Client: The target is a DUF2199 domain-containing protein from Xanthomonadaceae: MTTTSLTCSSCGQIHALDDMELTFARPEPIDQIPEAERTTKVKQNKDLASIGYDKFFVRTLLPLPVLDRDEPYNLGVWAEVSEETFFRIRDLWDEPEQDKEPAFQATLQNRIPNLPETCGLPVMLHLTGPMTRPRLTVPPSDHPLHAQQCQGITAHIANQYTQGHGAQV

The starting design is a 76-residue minibinder: QPYTAEELREIEARVRAFLREVGAEFLSPDLDDSGELTFEFRNPDGRVLSLPHRRSRPISSGHSRENLRRAFPRRQ

Where do they meet?

Consultant: Across a broad site. The binder's first helix and strands lie against the target's Asp19, Met20, Thr23 and Gln163. A long binder loop passes target Arg133, and the second helix and tail reach the target helix carrying Arg90 and Asp91. All structures and binding outcomes here come from computation rather than measurement.

Client: My colleague thinks the S61A, R65K mutant binds more poorly than the starting design. Is that true?

Consultant: No, predicted binding is comparable. In the long loop, Ala61 lacks serine's hydroxyl and keeps only a backbone hydrogen bond to target Asp47. On the second helix, Lys65 retains arginine's salt bridge to target Glu95 but loses the one to Asp94 and a hydrogen bond to Asp91. New bonds elsewhere may compensate. The start remains our working design.

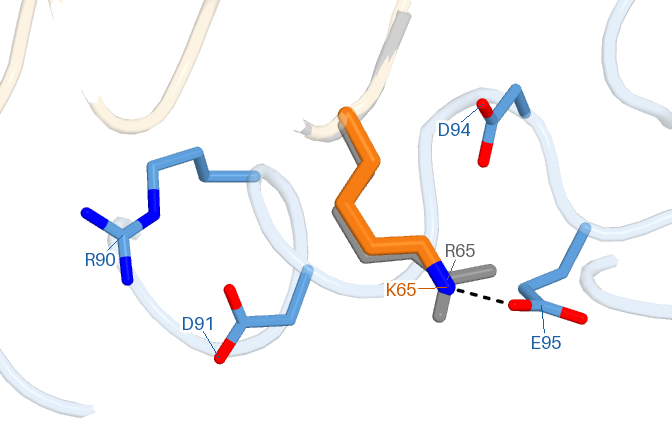
R65K beside target Asp91, Asp94 and Glu95, with the old side chain gray, the new one orange and target residues blue. Throughout, dashed lines are the polar contacts of just the one model drawn; the discussion ignores those that don't recur across predictions.

Client: Would I59L compromise the hold on the target?

Consultant: Unlikely; the modelled hold stays about the same. Either residue bonds to target Arg133 through the loop's backbone, which probably makes side-chain branching unimportant. We keep Ile59.

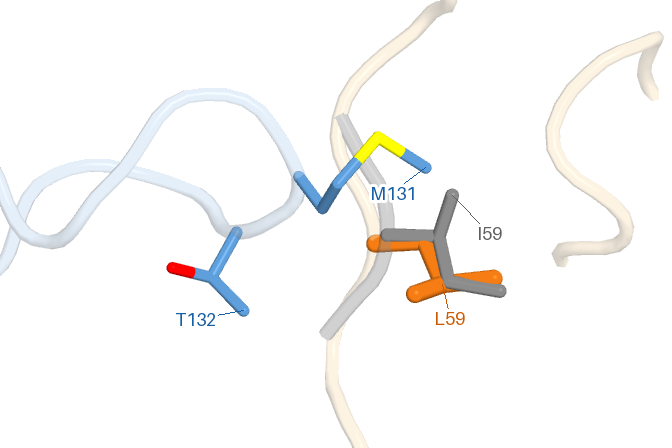
I59L near target Met131 and Thr132.

Client: Is the R20K, V22L mutant a weaker or stronger partner?

Consultant: Weaker, the prediction suggests. On the first helix, Arg20 has no lasting target contact, while Val22 rests against target Ala167. The mutant cannot be placed reliably, so the cause is unclear, and neither substitution is kept.

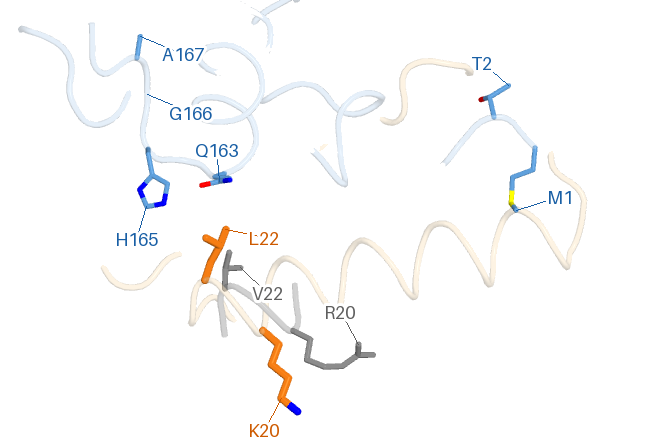
R20K and V22L near target Gln163, His165 and Ala167.

Client: Is L68W with R74H better, worse or the same?

Consultant: Worse, by prediction, with no dependable bound structure. Leu68, on the second helix, nestles among target Leu48, Arg90 and Trp93, while the tail's Arg74 touches target Phe87 and pairs with Asp91. Tryptophan may be too bulky, and histidine is shorter than arginine and mostly uncharged, but their effects cannot be separated.

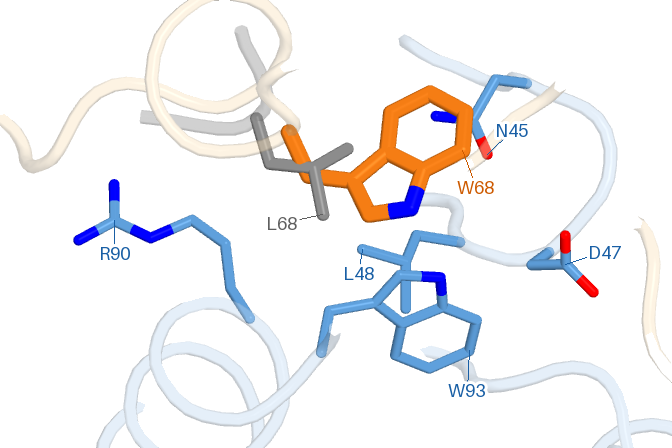
L68W among target Leu48, Arg90 and Trp93.

Client: Can I order L68G without worrying about losing binding?

Consultant: No, predicted binding drops, and the placement is again uncertain. Glycine removes the side chain filling that patch and tends to loosen helices. Together, these mutants suggest that a medium-sized hydrophobic residue suits the position, so Leu68 stays.

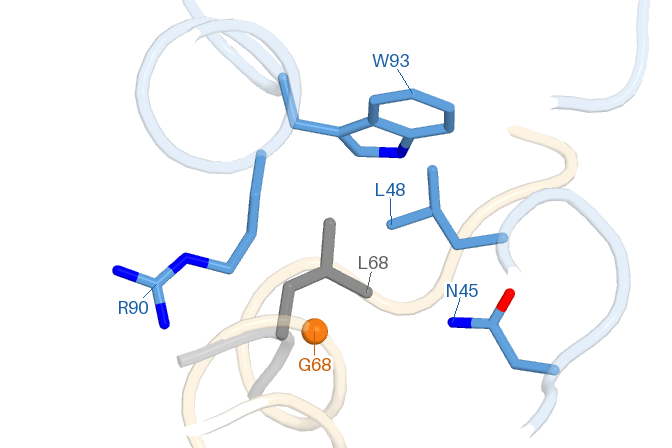
L68G beside target Leu48, Arg90 and Trp93.

Client: Is my colleague right that L49I weakens binding?

Consultant: No, the computed result is similar. On the third strand, Leu49 leans on target His165, whereas isoleucine only grazes target Leu22. That contact seems to contribute little at this stage, and the working design is unchanged.

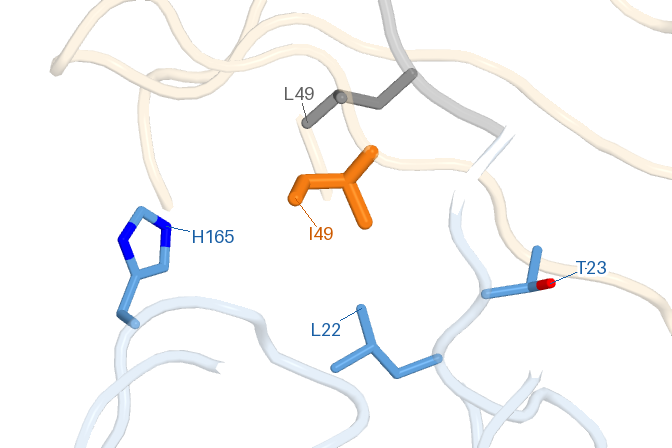
L49I near target Leu22, Thr23 and His165.

Client: Would V22N with S60P loosen the hold?

Consultant: Unlikely; it is predicted to tighten. Asn22 exchanges valine's contact with target Ala167 for a hydrogen bond to Gln163, a natural partner for an amide. In the loop, Pro60 gives up serine's hydrogen bonds to target Pro130 and Met131 but lies against Trp93, Met131, Thr132 and Arg133. Binder Phe41 and Asn43 also engage target Gln163 and Gly164. Either substitution could be responsible, and both enter the working design.

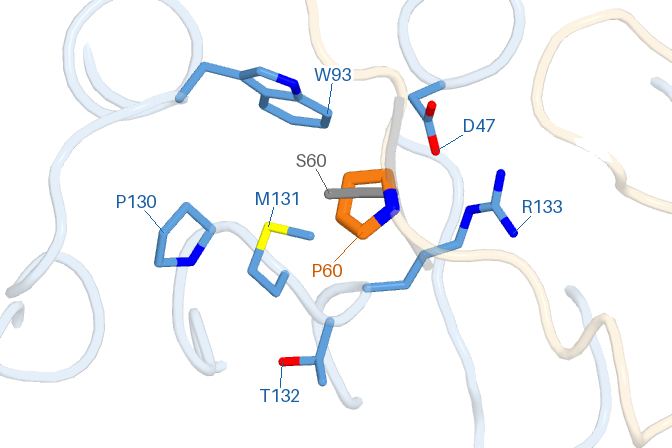
S60P beside target Trp93, Met131, Thr132 and Arg133.

Client: Does L49I with P73K now make a weaker or stronger partner?

Consultant: A weaker one, in the model. Leu49 now sits against target Leu22, Phe24 and Gly164, and isoleucine largely lets go of them. In the tail, Lys73 preserves proline's backbone bond to target Tyr53 but is more flexible. Binder Asn22 also loses target Gln163. Although L49I looks harmless earlier, its surroundings have changed, so either substitution may be at fault.

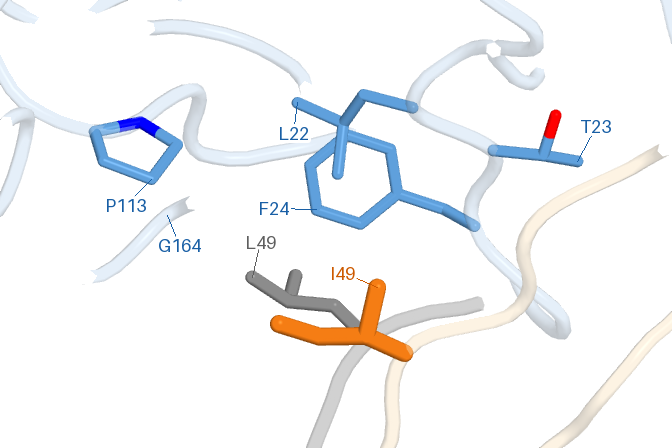
L49I near target Leu22, Phe24 and Gly164.

Client: Is P60G better, worse or the same as the working design?

Consultant: Worse, as computed. Glycine loses the proline ring's packing and merely brushes target Asp47 and Trp93, while neighbouring binder Ser61 loses its backbone bonds to both. A floppier loop is a plausible cause.

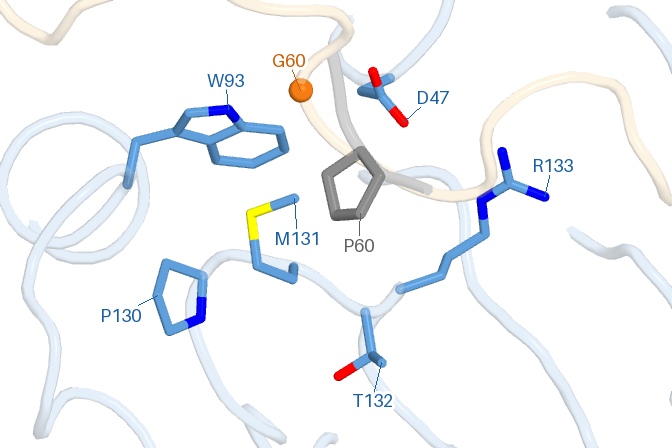
P60G near target Asp47, Trp93 and Arg133.

Client: Can I order P58N without risking binding?

Consultant: Yes, predicted binding improves greatly. The loop's Pro58 scarcely reaches target Arg133 in the working design, but Asn58 forms a backbone-to-backbone hydrogen bond with it, and binder Arg57 bonds to it too. Asparagine has the backbone NH that proline lacks, and its greater freedom may let the loop settle. P58N is carried forward.

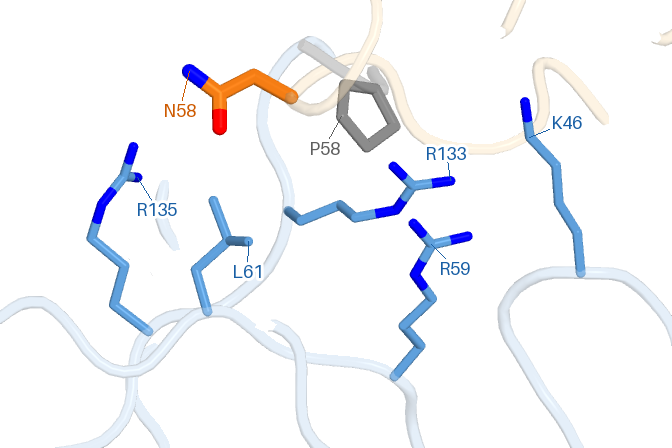
P58N near target Arg59, Leu61 and Arg133.

Client: My colleague expects R47I with R65K to bind more poorly. Do you agree?

Consultant: Yes, far more poorly, according to the prediction. On the third strand, Arg47 lies along target Arg111 and hydrogen-bonds to its backbone despite their like charges. Isoleucine cannot make that bond and touches target Pro113 instead. Lys65 again loses the Asp91 hydrogen bond and Asp94 salt bridge. Since R65K is tolerated alongside S61A, I suspect R47I, though this pair cannot prove it.

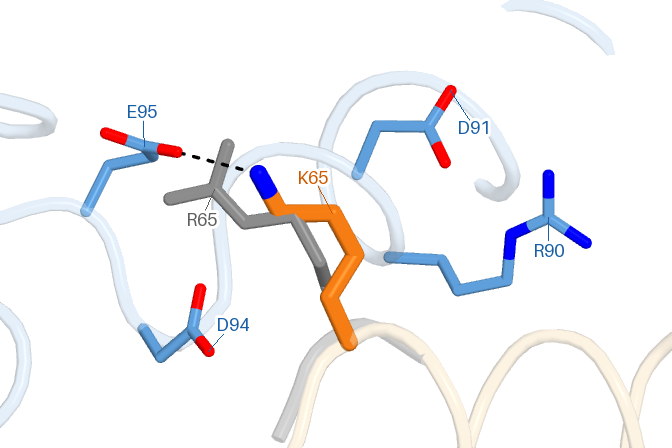
R65K beside target Asp91, Asp94 and Glu95.

Client: Would R54N with R65H compromise the hold?

Consultant: Yes, the predicted loss is large. In the loop, Asn54 keeps arginine's backbone bond and packing with target Asp19. His65 still hydrogen-bonds to target Asp91 and Asp94 but forms no salt bridge with Asp94 or Glu95. That acidic patch probably prefers a positive residue, although removing the charge at binder position 54 may also matter.

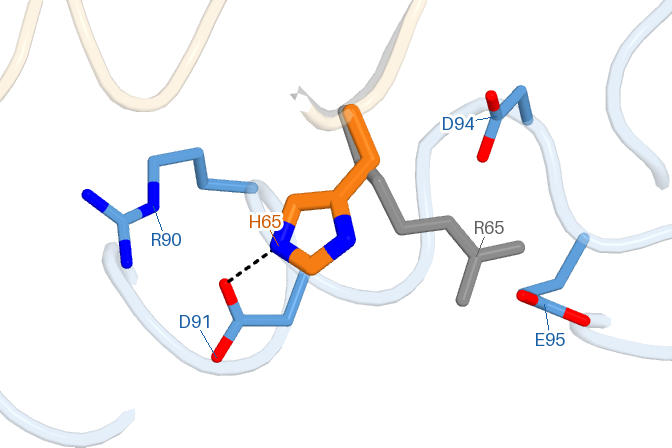
R65H beside target Asp91, Asp94 and Glu95.

Client: Is the H63L mutant a weaker or stronger partner?

Consultant: Weaker, the modelling indicates. Both loop residues only skim target Asn45, Trp93 and Asp94, and binder Leu49 loses touch with target Gly164 elsewhere. The contacts offer no clear explanation, so we simply keep His63.

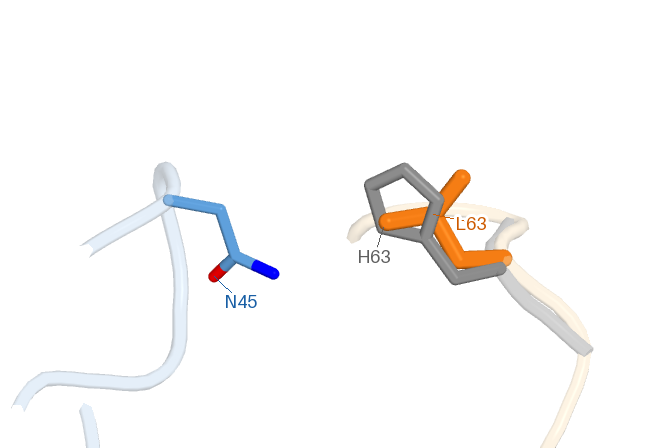
H63L near target Asn45.

Client: How does E36K compare: better, worse or the same?

Consultant: Much worse, by prediction. Glu36, on the second strand, makes salt bridges with target Lys46, Arg59 and Arg133. Lysine forfeits them and puts a positive charge beside Arg133, so attraction probably turns into repulsion.

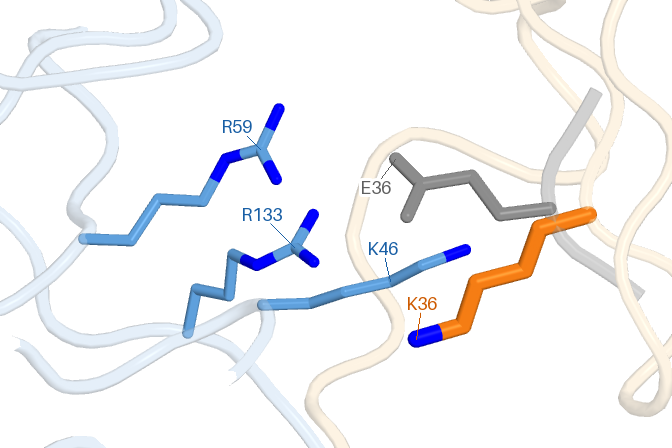
E36K facing target Lys46, Arg59 and Arg133.

Client: Could I order P60E without losing binding?

Consultant: No, binding is expected to fall. Glutamate keeps proline's contacts with target Met131, Thr132 and Arg133, adds Trp93 and Pro130, and bonds to the Met131 backbone. Extra contacts therefore guarantee nothing. With glycine also faring worse, I infer that proline's rigidity matters here.

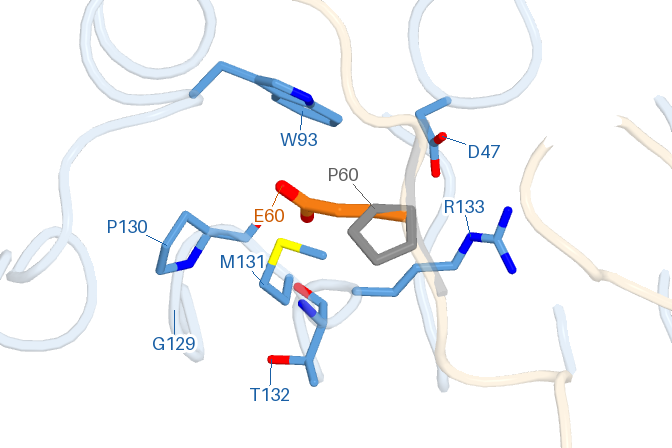
P60E beside target Trp93, Pro130, Met131 and Arg133.

Client: Is F39L a poorer binder, as my colleague thinks?

Consultant: Yes, a far poorer one in the prediction. On the second strand, Phe39 presses against target Met20, and aromatic rings pair well with methionine. The smaller leucine makes no persistent target contact, and binder Asn22 loses target Gln163, suggesting that the ring also supports the surrounding interface.

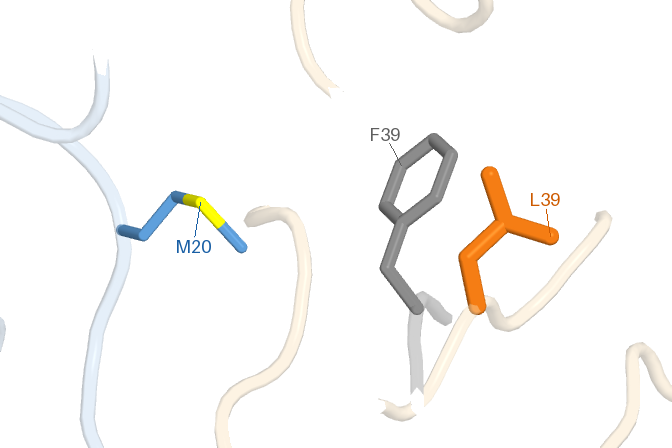
F39L beside target Met20.

Client: Would R47W likely weaken the hold?

Consultant: Yes, severely, as modelled. Tryptophan lies against target Arg111 and Pro113 but loses arginine's hydrogen bond to the Arg111 backbone. Isoleucine loses it too, so hydrophobic contact seems a poor replacement for that long, polar side chain.

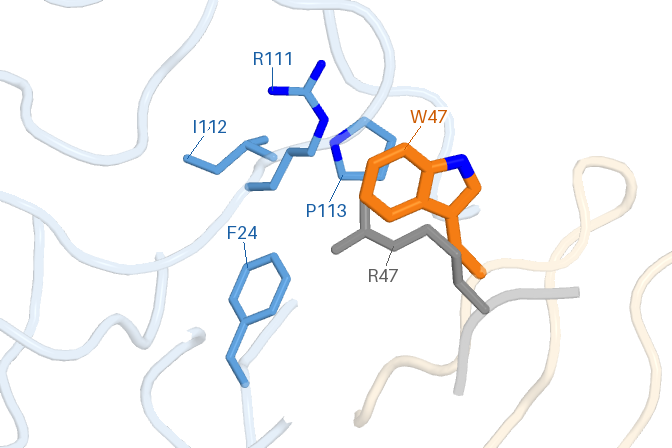
R47W near target Arg111 and Pro113.

Client: Is the P52V, A71Q mutant a weaker or stronger partner?

Consultant: Far stronger, the prediction says. On the third strand, Val52 retains proline's contact with target Thr23 and adds packing and a backbone-to-backbone hydrogen bond with Glu21. Valine suits strands and restores a backbone NH, which probably helps the two strands pair. On the second helix, Ala71 hardly meets target Lys43, whereas the longer Gln71 hydrogen-bonds to target Asn45. Binder Asn58 loses its main-chain pairing with target Arg133, though it still bonds to that residue's backbone. The credit cannot be divided, and both substitutions are kept.

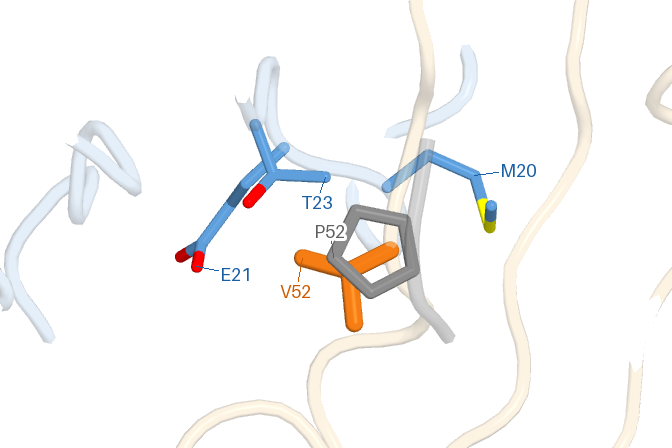
P52V beside target Met20, Glu21 and Thr23.

Client: Which design comes out best overall?

Consultant: That last mutant, which combines V22N, P52V, P58N, S60P and A71Q. It is predicted to bind far better than the start, with a confidently modelled interface.

Its sequence is: QPYTAEELREIEARVRAFLRENGAEFLSPDLDDSGELTFEFRNPDGRVLSLVHRRSRNIPSGHSRENLRRQFPRRQ

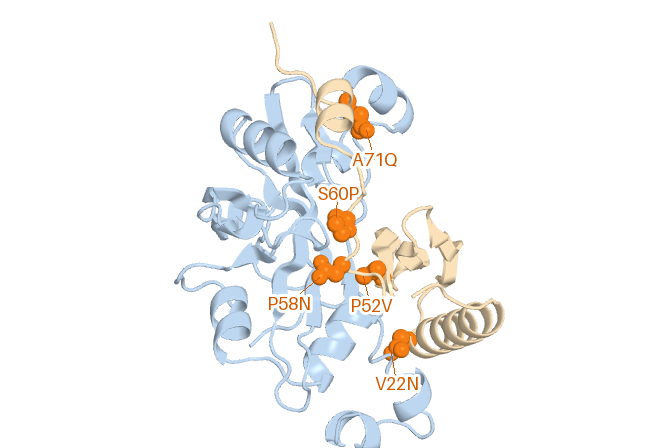
The final complex, with the target pale blue, the binder pale orange and side chains that differ from the start shown as orange spheres.

Client: So what does this target want from a binder?

Consultant: The predictions favor a binder strand that pairs with target Glu21 and Thr23, with valine at 52, and a loop that follows target Arg133, with asparagine at 58 and rigid proline at 60. They favor an acid at binder position 36 for the basic cluster, and a positive residue at 65 for target Asp94 and Glu95. Binder Phe39 suits target Met20, Leu68 fits between target Leu48 and Trp93, and Arg47 reaches the target's Arg111 backbone. Amides at binder positions 22 and 71 bond to target Gln163 and Asn45, though each arrives with another substitution.

On the binder, the predictions argue against a positive charge at 36, a smaller side chain at 39, hydrophobic replacements at 47 or 63, and glycine at 60 or 68. Proline needs judging position by position: it is favored over glycine and glutamate at 60, yet best avoided at 58 and probably at 52, where the backbone can bond to the target.